Nanobody substitutions against an RND transporter

The target is an RND transporter from Herbaspirillum aquaticum, possibly just one domain of it.

Target sequence: MTDGSTLVAAPQTLVANEHGGDMVQGEVLEVDRDFAKVIIKHHALVGLGMPAMTMAFSVPDTAVLDSLQAGAHIKFLAQIAPHGLAIAKIELVRD

Starting nanobody, numbered sequentially rather than by an antibody scheme: EVQLVESGGGLVQAGGSLRLSCVASGIGASVDYMAWYRQPPGNERDWVATILGGATYYADSVKGRFTVSRDNAKNTLYLQMNSLEPEDTATYYCWDVLNKIWGQGTLVTVSS

A model of the two together, with the target as the first chain:
């Protein structure tokens, strides 16, 4: 069952009242390693009341950031953080 | 027990501006994690903008024309709407992201 593509973010100081809900599907369009951000075209973030769209997410965990590349299909958990949305958890989607 | 009350709607000509307010009250009320939606006549409620602490997000249809801000001392969320178009006609609602609570709405009518 373990496929090696699944990464879990290390514990980070994030907003405790995360309301992102379930993991959400998306496609990574761009990774900005200098600013630790990722641009994702994602399905709706229902728990946050946001539609399917393309937006930037912070990736505070460097191991997670290093695992991402443009073109990757992922499932991720969005979390409210002090400066916007961050990725709390990520899985690479396999064929 | 959190309550949200919108105000500032009205009739405005195309090209004009309005500023909407959303006042949060009750125990635990805050305006740190909030959204604006709108419901055009005869249509479903559409997302307009979201503010999450220090970050703001906008629907493509309003980028560059609408700005979300807040005054934490007054527990008030604002939506500054510039360059209004007839397609912006709707009842505007604020929404508390954490508590999942809606305001009652304020009507904006943009005439050509």
């Amino acid at each position: 069952m373990t496929d090696g593509s699944t990464l879990v973010a290390a514990p980070q100081t994030l907003v405790a009242n995360e309301h992102g809900g379930d993991m959400v599907q998306g496609e990574v369009l761009e990774v900005d390693r200098d600013f630790a951000k990722v641009i994702i075209k994602h399905h709706a973030l229902v728990g946050l009341g946001m539609p399917a769209m393309t937006m930037a997410f912070s990736v505070p965990d460097t191991a997670v950031l290093d695992s991402l590349q443009a073109g990757a299909h992922i499932k991720f958990l969005a979390q409210i953080a002090p400066h916007g949305l961050a990725i709390a958890k990520i899985e690479l989607v396999r064929d | 027990e959190v309550q949200l009350v919108e105000s500032g709607g009205g009739l405005v000509q195309a090209g004009g501006s309005l500023r909407l307010s959303c006042v949060a009250s009750g125990i635990g009320a805050s305006v740190d994690y909030m959204a604006w939606y709108r419901q055009p006549p005869g249509n479903e409620r559409d997302w307009v903008a979201t503010i999450l602490g220090g970050a703001t997000y906008y629907a493509d249809s309003v980028k560059g024309r609408f700005t979300v801000s807040r005054d934490n001392a007054k527990n008030t969320l604002y939506l500054q709407m510039n360059s209004l178009e007839p397609e912006d006609t709707a009842t505007y609602y604020c929404w508390d992201v954490l508590n999942k609570i809606w305001g009652q709405g304020t009507l904006v009518t943009v005439s050509s």

Every structure and outcome here is a computed prediction, and nothing has been measured in a lab.

Candidate 1. Introducing Tyr33 to His and Asn99 to Arg into the starting nanobody is predicted to raise binding to the target. In CDR1, the smaller His33 ring rests against target Ile80, as the tyrosine does. Position 99, in CDR3, has no persistent contact with either side chain. The contacts do not explain the gain, and neither substitution can be credited alone. This candidate becomes the template, the best design so far, on which the next is built.

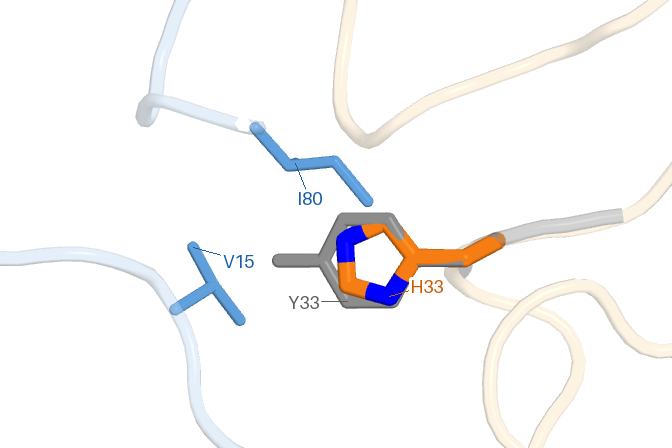
Tyr33 to His beside target Val15 and Ile80, with the old side chain gray, the new one orange and target residues blue. Throughout, dashed lines are the polar contacts of just the one model drawn; only those that persist from model to model count as bonds in the text.

Candidate 2. When Gly53 to Asn and Gly54 to Met are introduced in CDR2, the modelled complex is tighter. Of the two glycines, only Gly54 reaches the target, grazing Pro82. Now Asn53 hydrogen-bonds to the backbone of target Ala81 and lies against Pro82, while Met54 forms a backbone-to-backbone hydrogen bond with Pro82 and leans on target His83. Replacing flexible glycines plausibly steadies CDR2 against this target loop. Both substitutions enter the template.

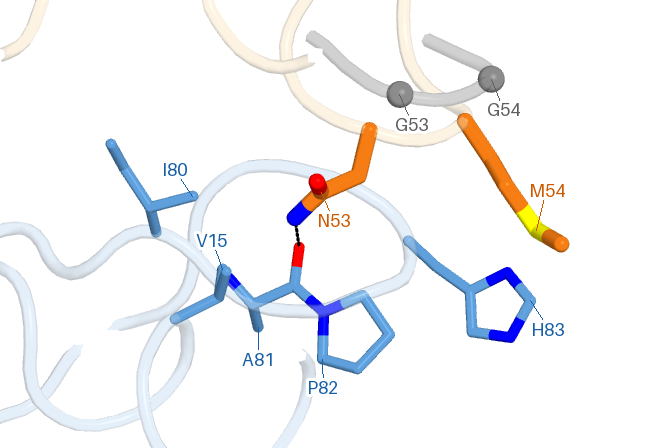
Gly53 to Asn and Gly54 to Met, with target Ile80, Ala81, Pro82 and His83.

Candidate 3. If Tyr57 to Val and Val97 to Met are engineered into the template, the target is expected to find it a far looser partner. In the template, Tyr57 of CDR2 sits against target Met50, Met55 and Leu85 and hydrogen-bonds to the Leu85 backbone, while Val97 of CDR3 meets target Leu48. The candidate has no reliable placement. Valine lacks tyrosine's reach and hydroxyl, a likely cause, though Met97 may contribute. The template stands.

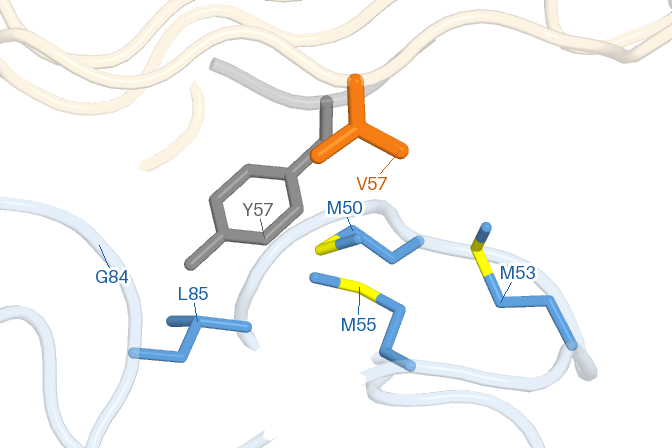
Tyr57 to Val, with target Met50, Met55 and Leu85.

Candidate 4. Introducing His33 to Tyr and Met54 to Asp lowers predicted binding. Position 33 keeps its contact with target Ile80. Asp54, however, only brushes target Pro82, without methionine's backbone hydrogen bond or its contact with target His83. A short, charged side chain may hold the loop less well, but the simultaneous return to Tyr33 clouds the attribution. Neither substitution is kept.

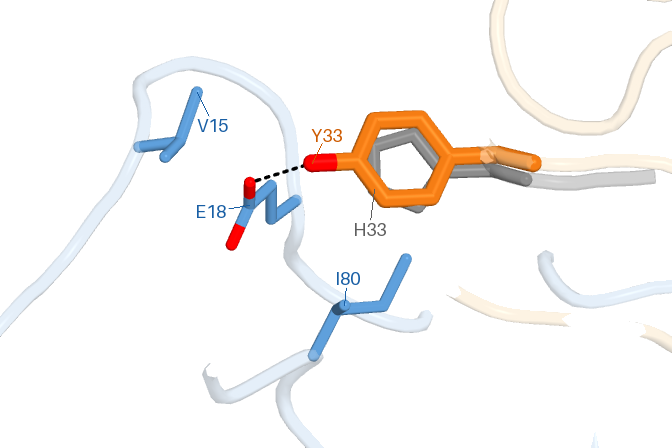
His33 to Tyr, with target Val15, Glu18 and Ile80.

Candidate 5. When His33 to Tyr and Asn53 to Gly are introduced, the computed complex is weaker. Tyr33 touches target Val15 as well as Ile80, while Gly53 gives up the hydrogen bond to target Ala81 and the contact with Pro82. The added tyrosine contact evidently does not rescue the pair. The result fits a useful role for Asn53, without separating it from a preference for His33. The template keeps both of its residues.

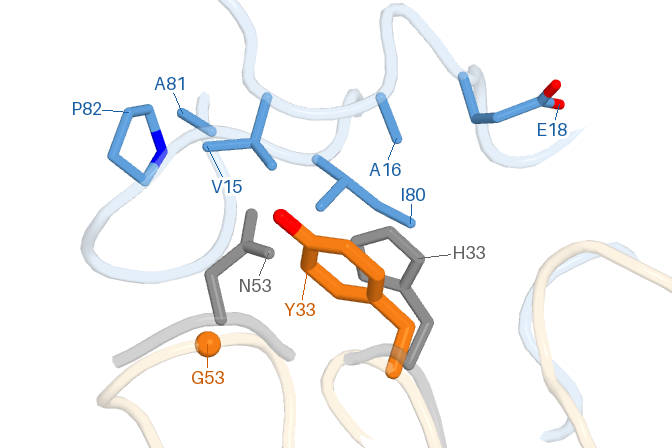
His33 to Tyr and Asn53 to Gly, with target Val15, Ile80, Ala81 and Pro82.

Candidate 6. If Ala55 to Thr and Trp95 to Phe are built in, the target is predicted to find the binder a looser partner. Where Ala55 skims target His83 and Gly84, Thr55 hydrogen-bonds to both backbones and presses against Gly84. Binder Thr50 also gains contact with target Met50. In CDR3, though, Phe95 loses tryptophan's hold on target Leu48 and Gly49. The smaller ring probably falls short, outweighing the additions in CDR2. The candidate is set aside.

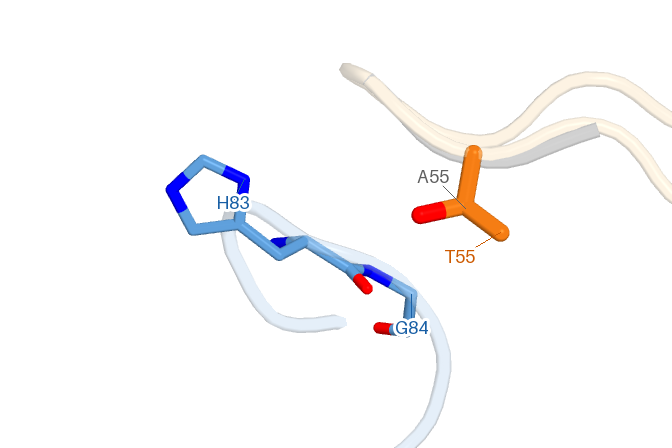
Ala55 to Thr near target His83 and Gly84, with the old binder laid onto the new pose.

Candidate 7. Introducing Asn53 to Asp and Ala55 to Val is expected to lower binding. Val55 makes fuller contact with target His83 and Gly84 than alanine does, but Asp53 loses the hydrogen bond to target Ala81 and only grazes Ile80 through Pro82. The unchanged binder Met54 also lets go of Pro82 and His83. Aspartate lacks asparagine's side-chain hydrogen-bond donor, which may matter here, or valine's bulk may displace the loop. The template is unchanged.

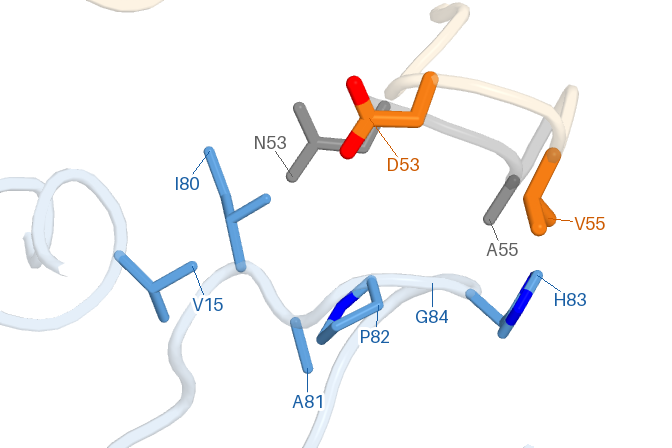
Asn53 to Asp and Ala55 to Val, with target Ile80 through Gly84.

Candidate 8. When Leu52 to Gln and Val97 to Ile are introduced, the predicted complex is much weaker. In the template, Leu52 of CDR2 lies against target Ile80 and Leu85, and Val97 against target Leu48. The candidate finds no dependable pose, so its contacts cannot be read. A polar amide between two hydrophobic side chains is the likelier problem, although the extra bulk of Ile97 is not ruled out. Both substitutions are dropped.

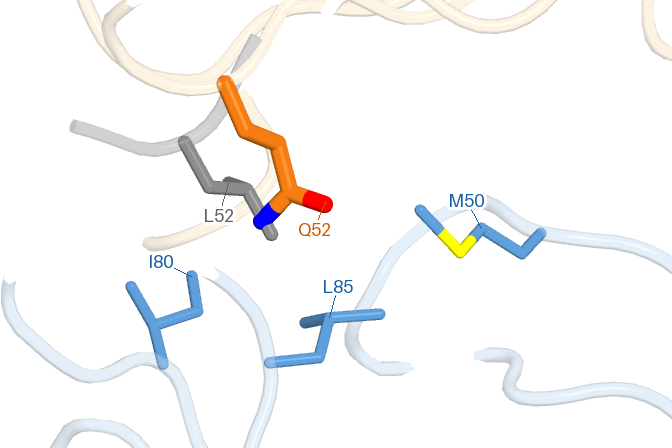
Leu52 to Gln, with target Met50, Ile80 and Leu85.

Candidate 9. If Met54 to Phe and Val97 to Lys are engineered in, the modelled binder is a far looser partner for the target. Its placement is too uncertain to say what replaces the contacts of Met54 with target Pro82 and His83, or of Val97 with target Leu48. A rigid ring may fit the loop poorly, and lysine brings charge to a hydrophobic contact. Either could be responsible, and the template stays.

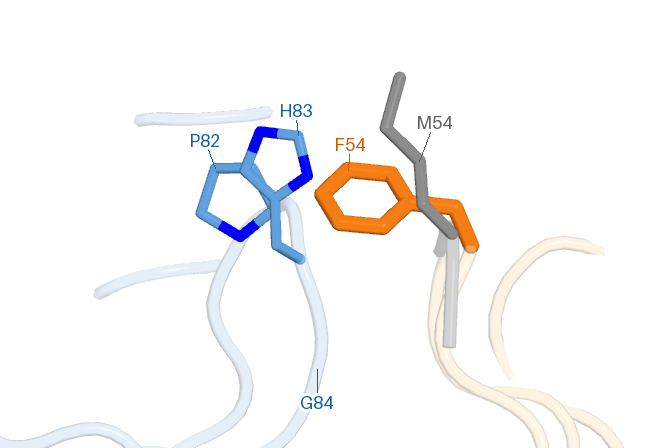
Met54 to Phe near target Pro82, His83 and Gly84, with the candidate laid onto the template's pose.

Candidate 10. Introducing Ala55 to Asp and Leu98 to Asn reduces computed binding. Asp55 goes beyond alanine's light touch, settling against target Gly84 and hydrogen-bonding to its backbone. Meanwhile binder Asn53 loses contact with target Pro82, and binder Met54 loses both its hydrogen bond to Pro82 and its contact with His83. In CDR3, Leu98 rests on target Glu18, whereas Asn98 only skims Ile80. As with Val55, a larger residue at 55 may gain contact at its neighbours' expense. Nothing is carried forward.

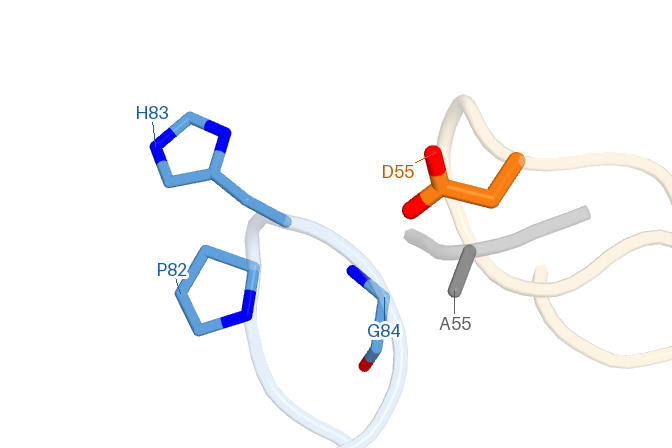
Ala55 to Asp, with target Pro82, His83 and Gly84.

Candidate 11. When Thr50 to Glu and Tyr57 to Trp are introduced, the complex is predicted to be far weaker. In the template, binder Thr50 lightly touches target Met50, which Tyr57 also contacts. The candidate cannot be placed with confidence. Glutamate would bring charge near a nonpolar surface, and tryptophan may be the wrong shape to reproduce tyrosine's hydrogen bond to target Leu85. The template is retained.

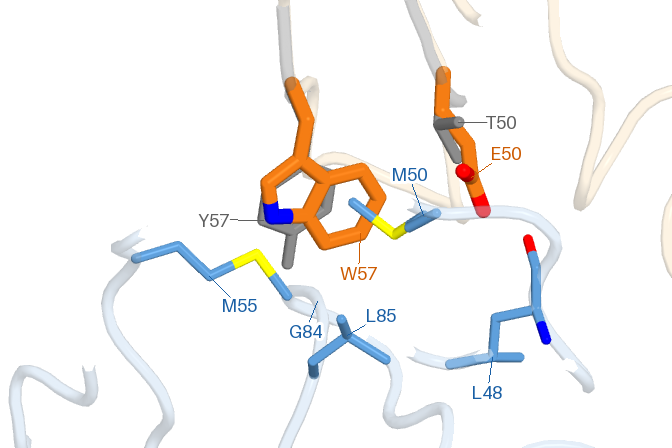
Thr50 to Glu and Tyr57 to Trp near target Met50, Met55 and Leu85, with the candidate laid onto the template's pose.

Candidate 12. If Leu52 to Ile and Ala55 to Gly are engineered into the template, the target is expected to find it a tighter partner. Ile52 preserves leucine's contacts with target Ile80 and Leu85 and adds Gly84. Gly55, like alanine, only brushes target His83 and Gly84. Isoleucine's branching may fit this surface more closely, and glycine may ease the CDR2 turn, but their effects are not separated. This candidate becomes the template.

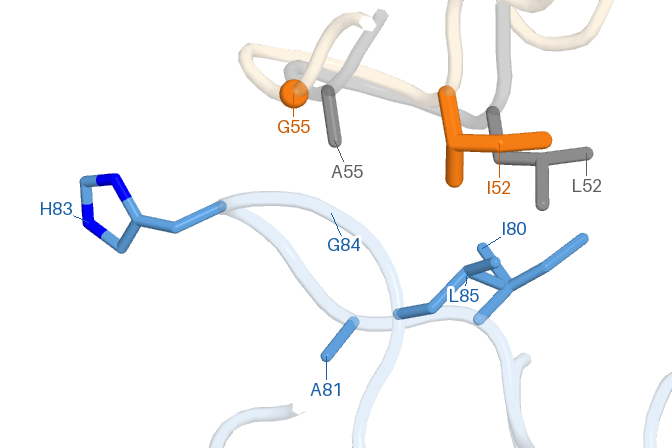
Leu52 to Ile and Ala55 to Gly, with target Ile80, His83, Gly84 and Leu85.

Candidate 13. Introducing Thr50 to Ser and Tyr57 to Lys is predicted to lower binding sharply. In the current template both original residues bear on target Met50, and Tyr57 also covers target Met55 and Leu85. No trustworthy pose emerges for the candidate. Serine removes a methyl group, and lysine exchanges a flat ring for a flexible, charged chain, so both plausibly weaken the cover over this hydrophobic patch. Neither is adopted.

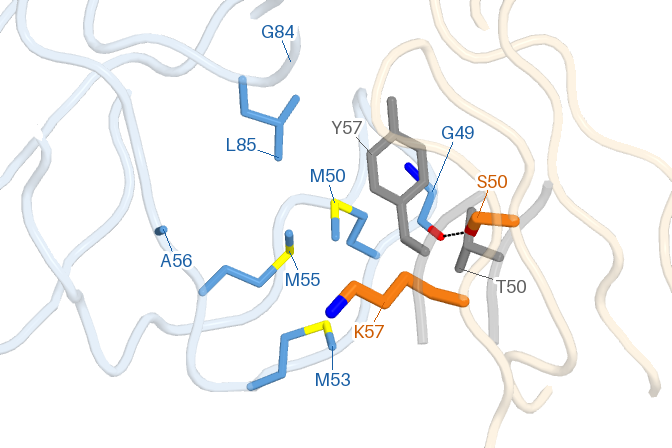
Thr50 to Ser and Tyr57 to Lys, with target Met50, Met55 and Leu85.

Candidate 14. When Tyr57 to Phe and Trp95 to Leu are introduced, the modelled complex is much weaker. The binder shifts on the target. Phe57 still meets target Met50, Met55 and Leu85 and adds Gly84, but without a hydroxyl it loses the hydrogen bond to Leu85. Leu95, like Phe95 earlier, has no lasting contact in place of tryptophan's with target Leu48 and Gly49. Keeping a ring at 57 apparently cannot offset the two losses. The template stands.

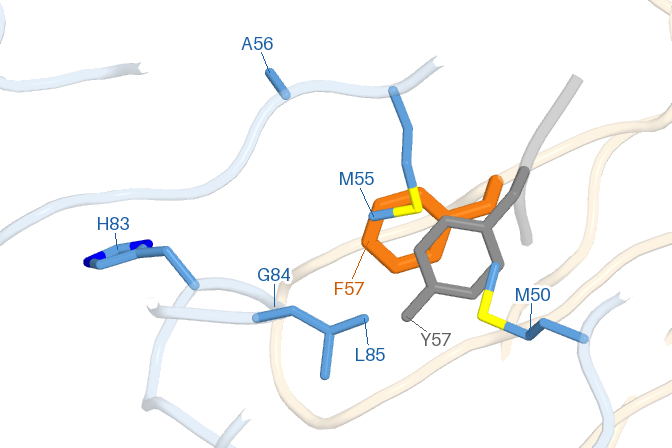
Tyr57 to Phe, with target Met50, Met55, Gly84 and Leu85.

Candidate 15. If Ile52 to Thr and Gly55 to Ala are built in, the binder is computed to be a far looser partner. The template's Ile52 spans target Ile80, Gly84 and Leu85, with Gly55 just reaching target His83 and Gly84, but the candidate has no reliable pose. Earlier templates tolerate Ala55, so suspicion falls on threonine, which keeps isoleucine's branching but is smaller and more polar. Both substitutions are discarded.

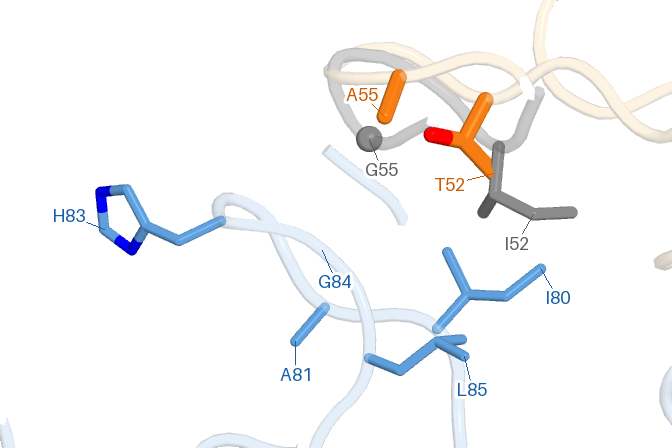
Ile52 to Thr and Gly55 to Ala, with target Ile80, His83, Gly84 and Leu85.

Candidate 16. Introducing Asn53 to Phe and Tyr57 to Arg greatly lowers predicted binding. The binder adopts a different pose. Phe53 lies against target Gly49, Met50, Pro51 and Met53, away from asparagine's partners Ala81 and Pro82. Arg57 leaves tyrosine's patch for target Glu18 and Ile80, hydrogen-bonding to the Ile80 backbone. These contacts belong to a less favorable arrangement and are weak evidence that either residue suits the target. The template is unchanged.

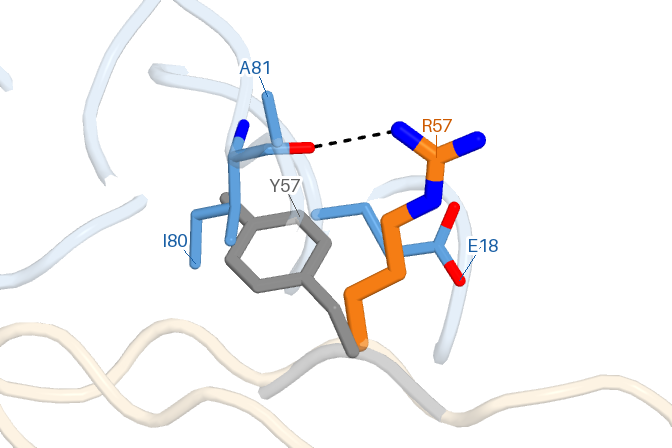
Tyr57 to Arg near target Glu18, Ile80 and Ala81, with the old binder laid onto the new pose.

Candidate 17. When Ile52 to Tyr and Tyr57 to Met are introduced, the expected complex is far weaker, and its geometry is uncertain. In the template, both positions contact target Leu85. Tyrosine may be too large for isoleucine's place beside target Ile80, while Met57, though hydrophobic, offers neither the ring nor the hydroxyl. The candidate is not kept.

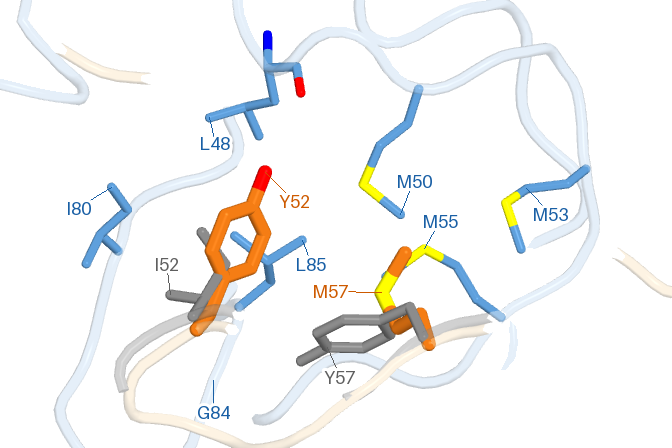
Ile52 to Tyr and Tyr57 to Met near target Met50, Met55, Ile80 and Leu85, with the candidate laid onto the template's pose.

Candidate 18. If Tyr57 to Leu and Leu98 to Ile are engineered in, the target is predicted to find the binder a much looser partner. The pose again differs. Leu57 meets target Glu18, Ile80 and Ala81 instead of tyrosine's patch, and position 98 moves from target Ile80, its partner in this template, to target Met55. Hydrophobicity alone at 57 seems insufficient to hold the orientation, although Ile98 may contribute. The template stands.

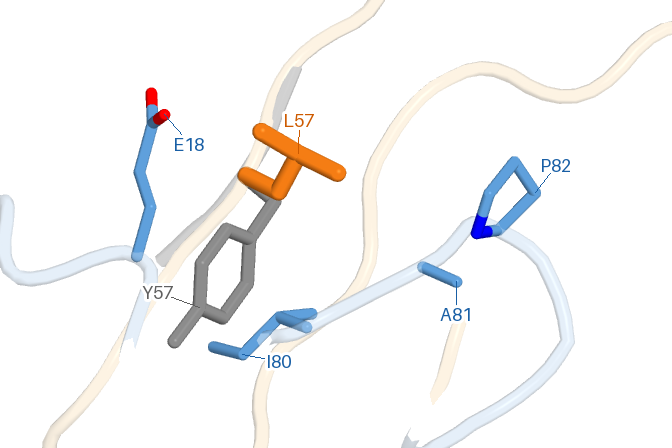
Tyr57 to Leu near target Glu18, Ile80, Ala81 and Pro82, with the old binder laid onto the new pose.

The best design overall is candidate 12, carrying Tyr33 to His, Leu52 to Ile, Gly53 to Asn, Gly54 to Met, Ala55 to Gly and Asn99 to Arg. Its interface is modelled with confidence, and its predicted binding is far better than the starting nanobody's.

Final sequence: EVQLVESGGGLVQAGGSLRLSCVASGIGASVDHMAWYRQPPGNERDWVATIINMGTYYADSVKGRFTVSRDNAKNTLYLQMNSLEPEDTATYYCWDVLRKIWGQGTLVTVSS

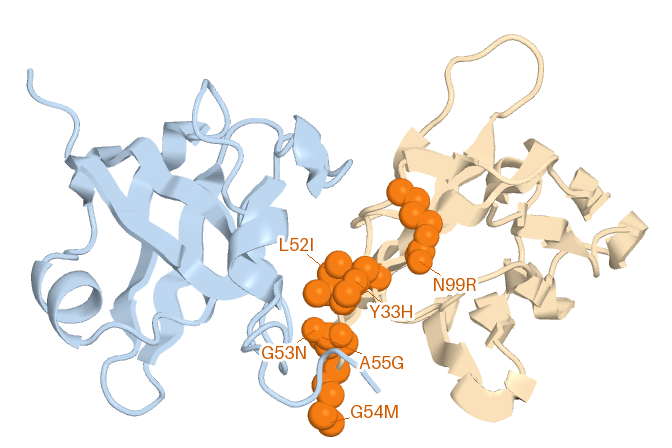
The whole final complex, with the target pale blue, the binder pale orange and side chains that differ from the start as orange spheres.

The predictions favor a binder that covers the target's hydrophobic side chains and hydrogen-bonds to its backbone. Since substitutions come in pairs, each positional preference is an inference. Binder Tyr57 appears central, with a ring for target Met50, Met55 and Leu85 and a hydroxyl for the Leu85 backbone. Every candidate replacing it fares far worse. Binder position 52 favors isoleucine or leucine against target Ile80 and Leu85, and His33 and Leu98 also cover Ile80. Along the target loop from Ala81 to Gly84, the favored binder combination is an amide at 53, methionine at 54 and glycine at 55.

Around target Gly47 to Met53, the predictions favor keeping the binder's large Trp95 against Leu48 and Gly49, compact Val97 against Leu48 and Thr50 against Met50. Binder Trp47 covers target Met50, Pro51 and Met53, while Tyr37 and Lys100 hydrogen-bond to the backbones of target Gly49 and Gly47 respectively, though these three are never varied. On the binder, the predictions argue against polar or bulky residues at 52, aspartate at 53 through 55, smaller side chains at 95, and any new contact gained at the cost of those that already hold the loops together.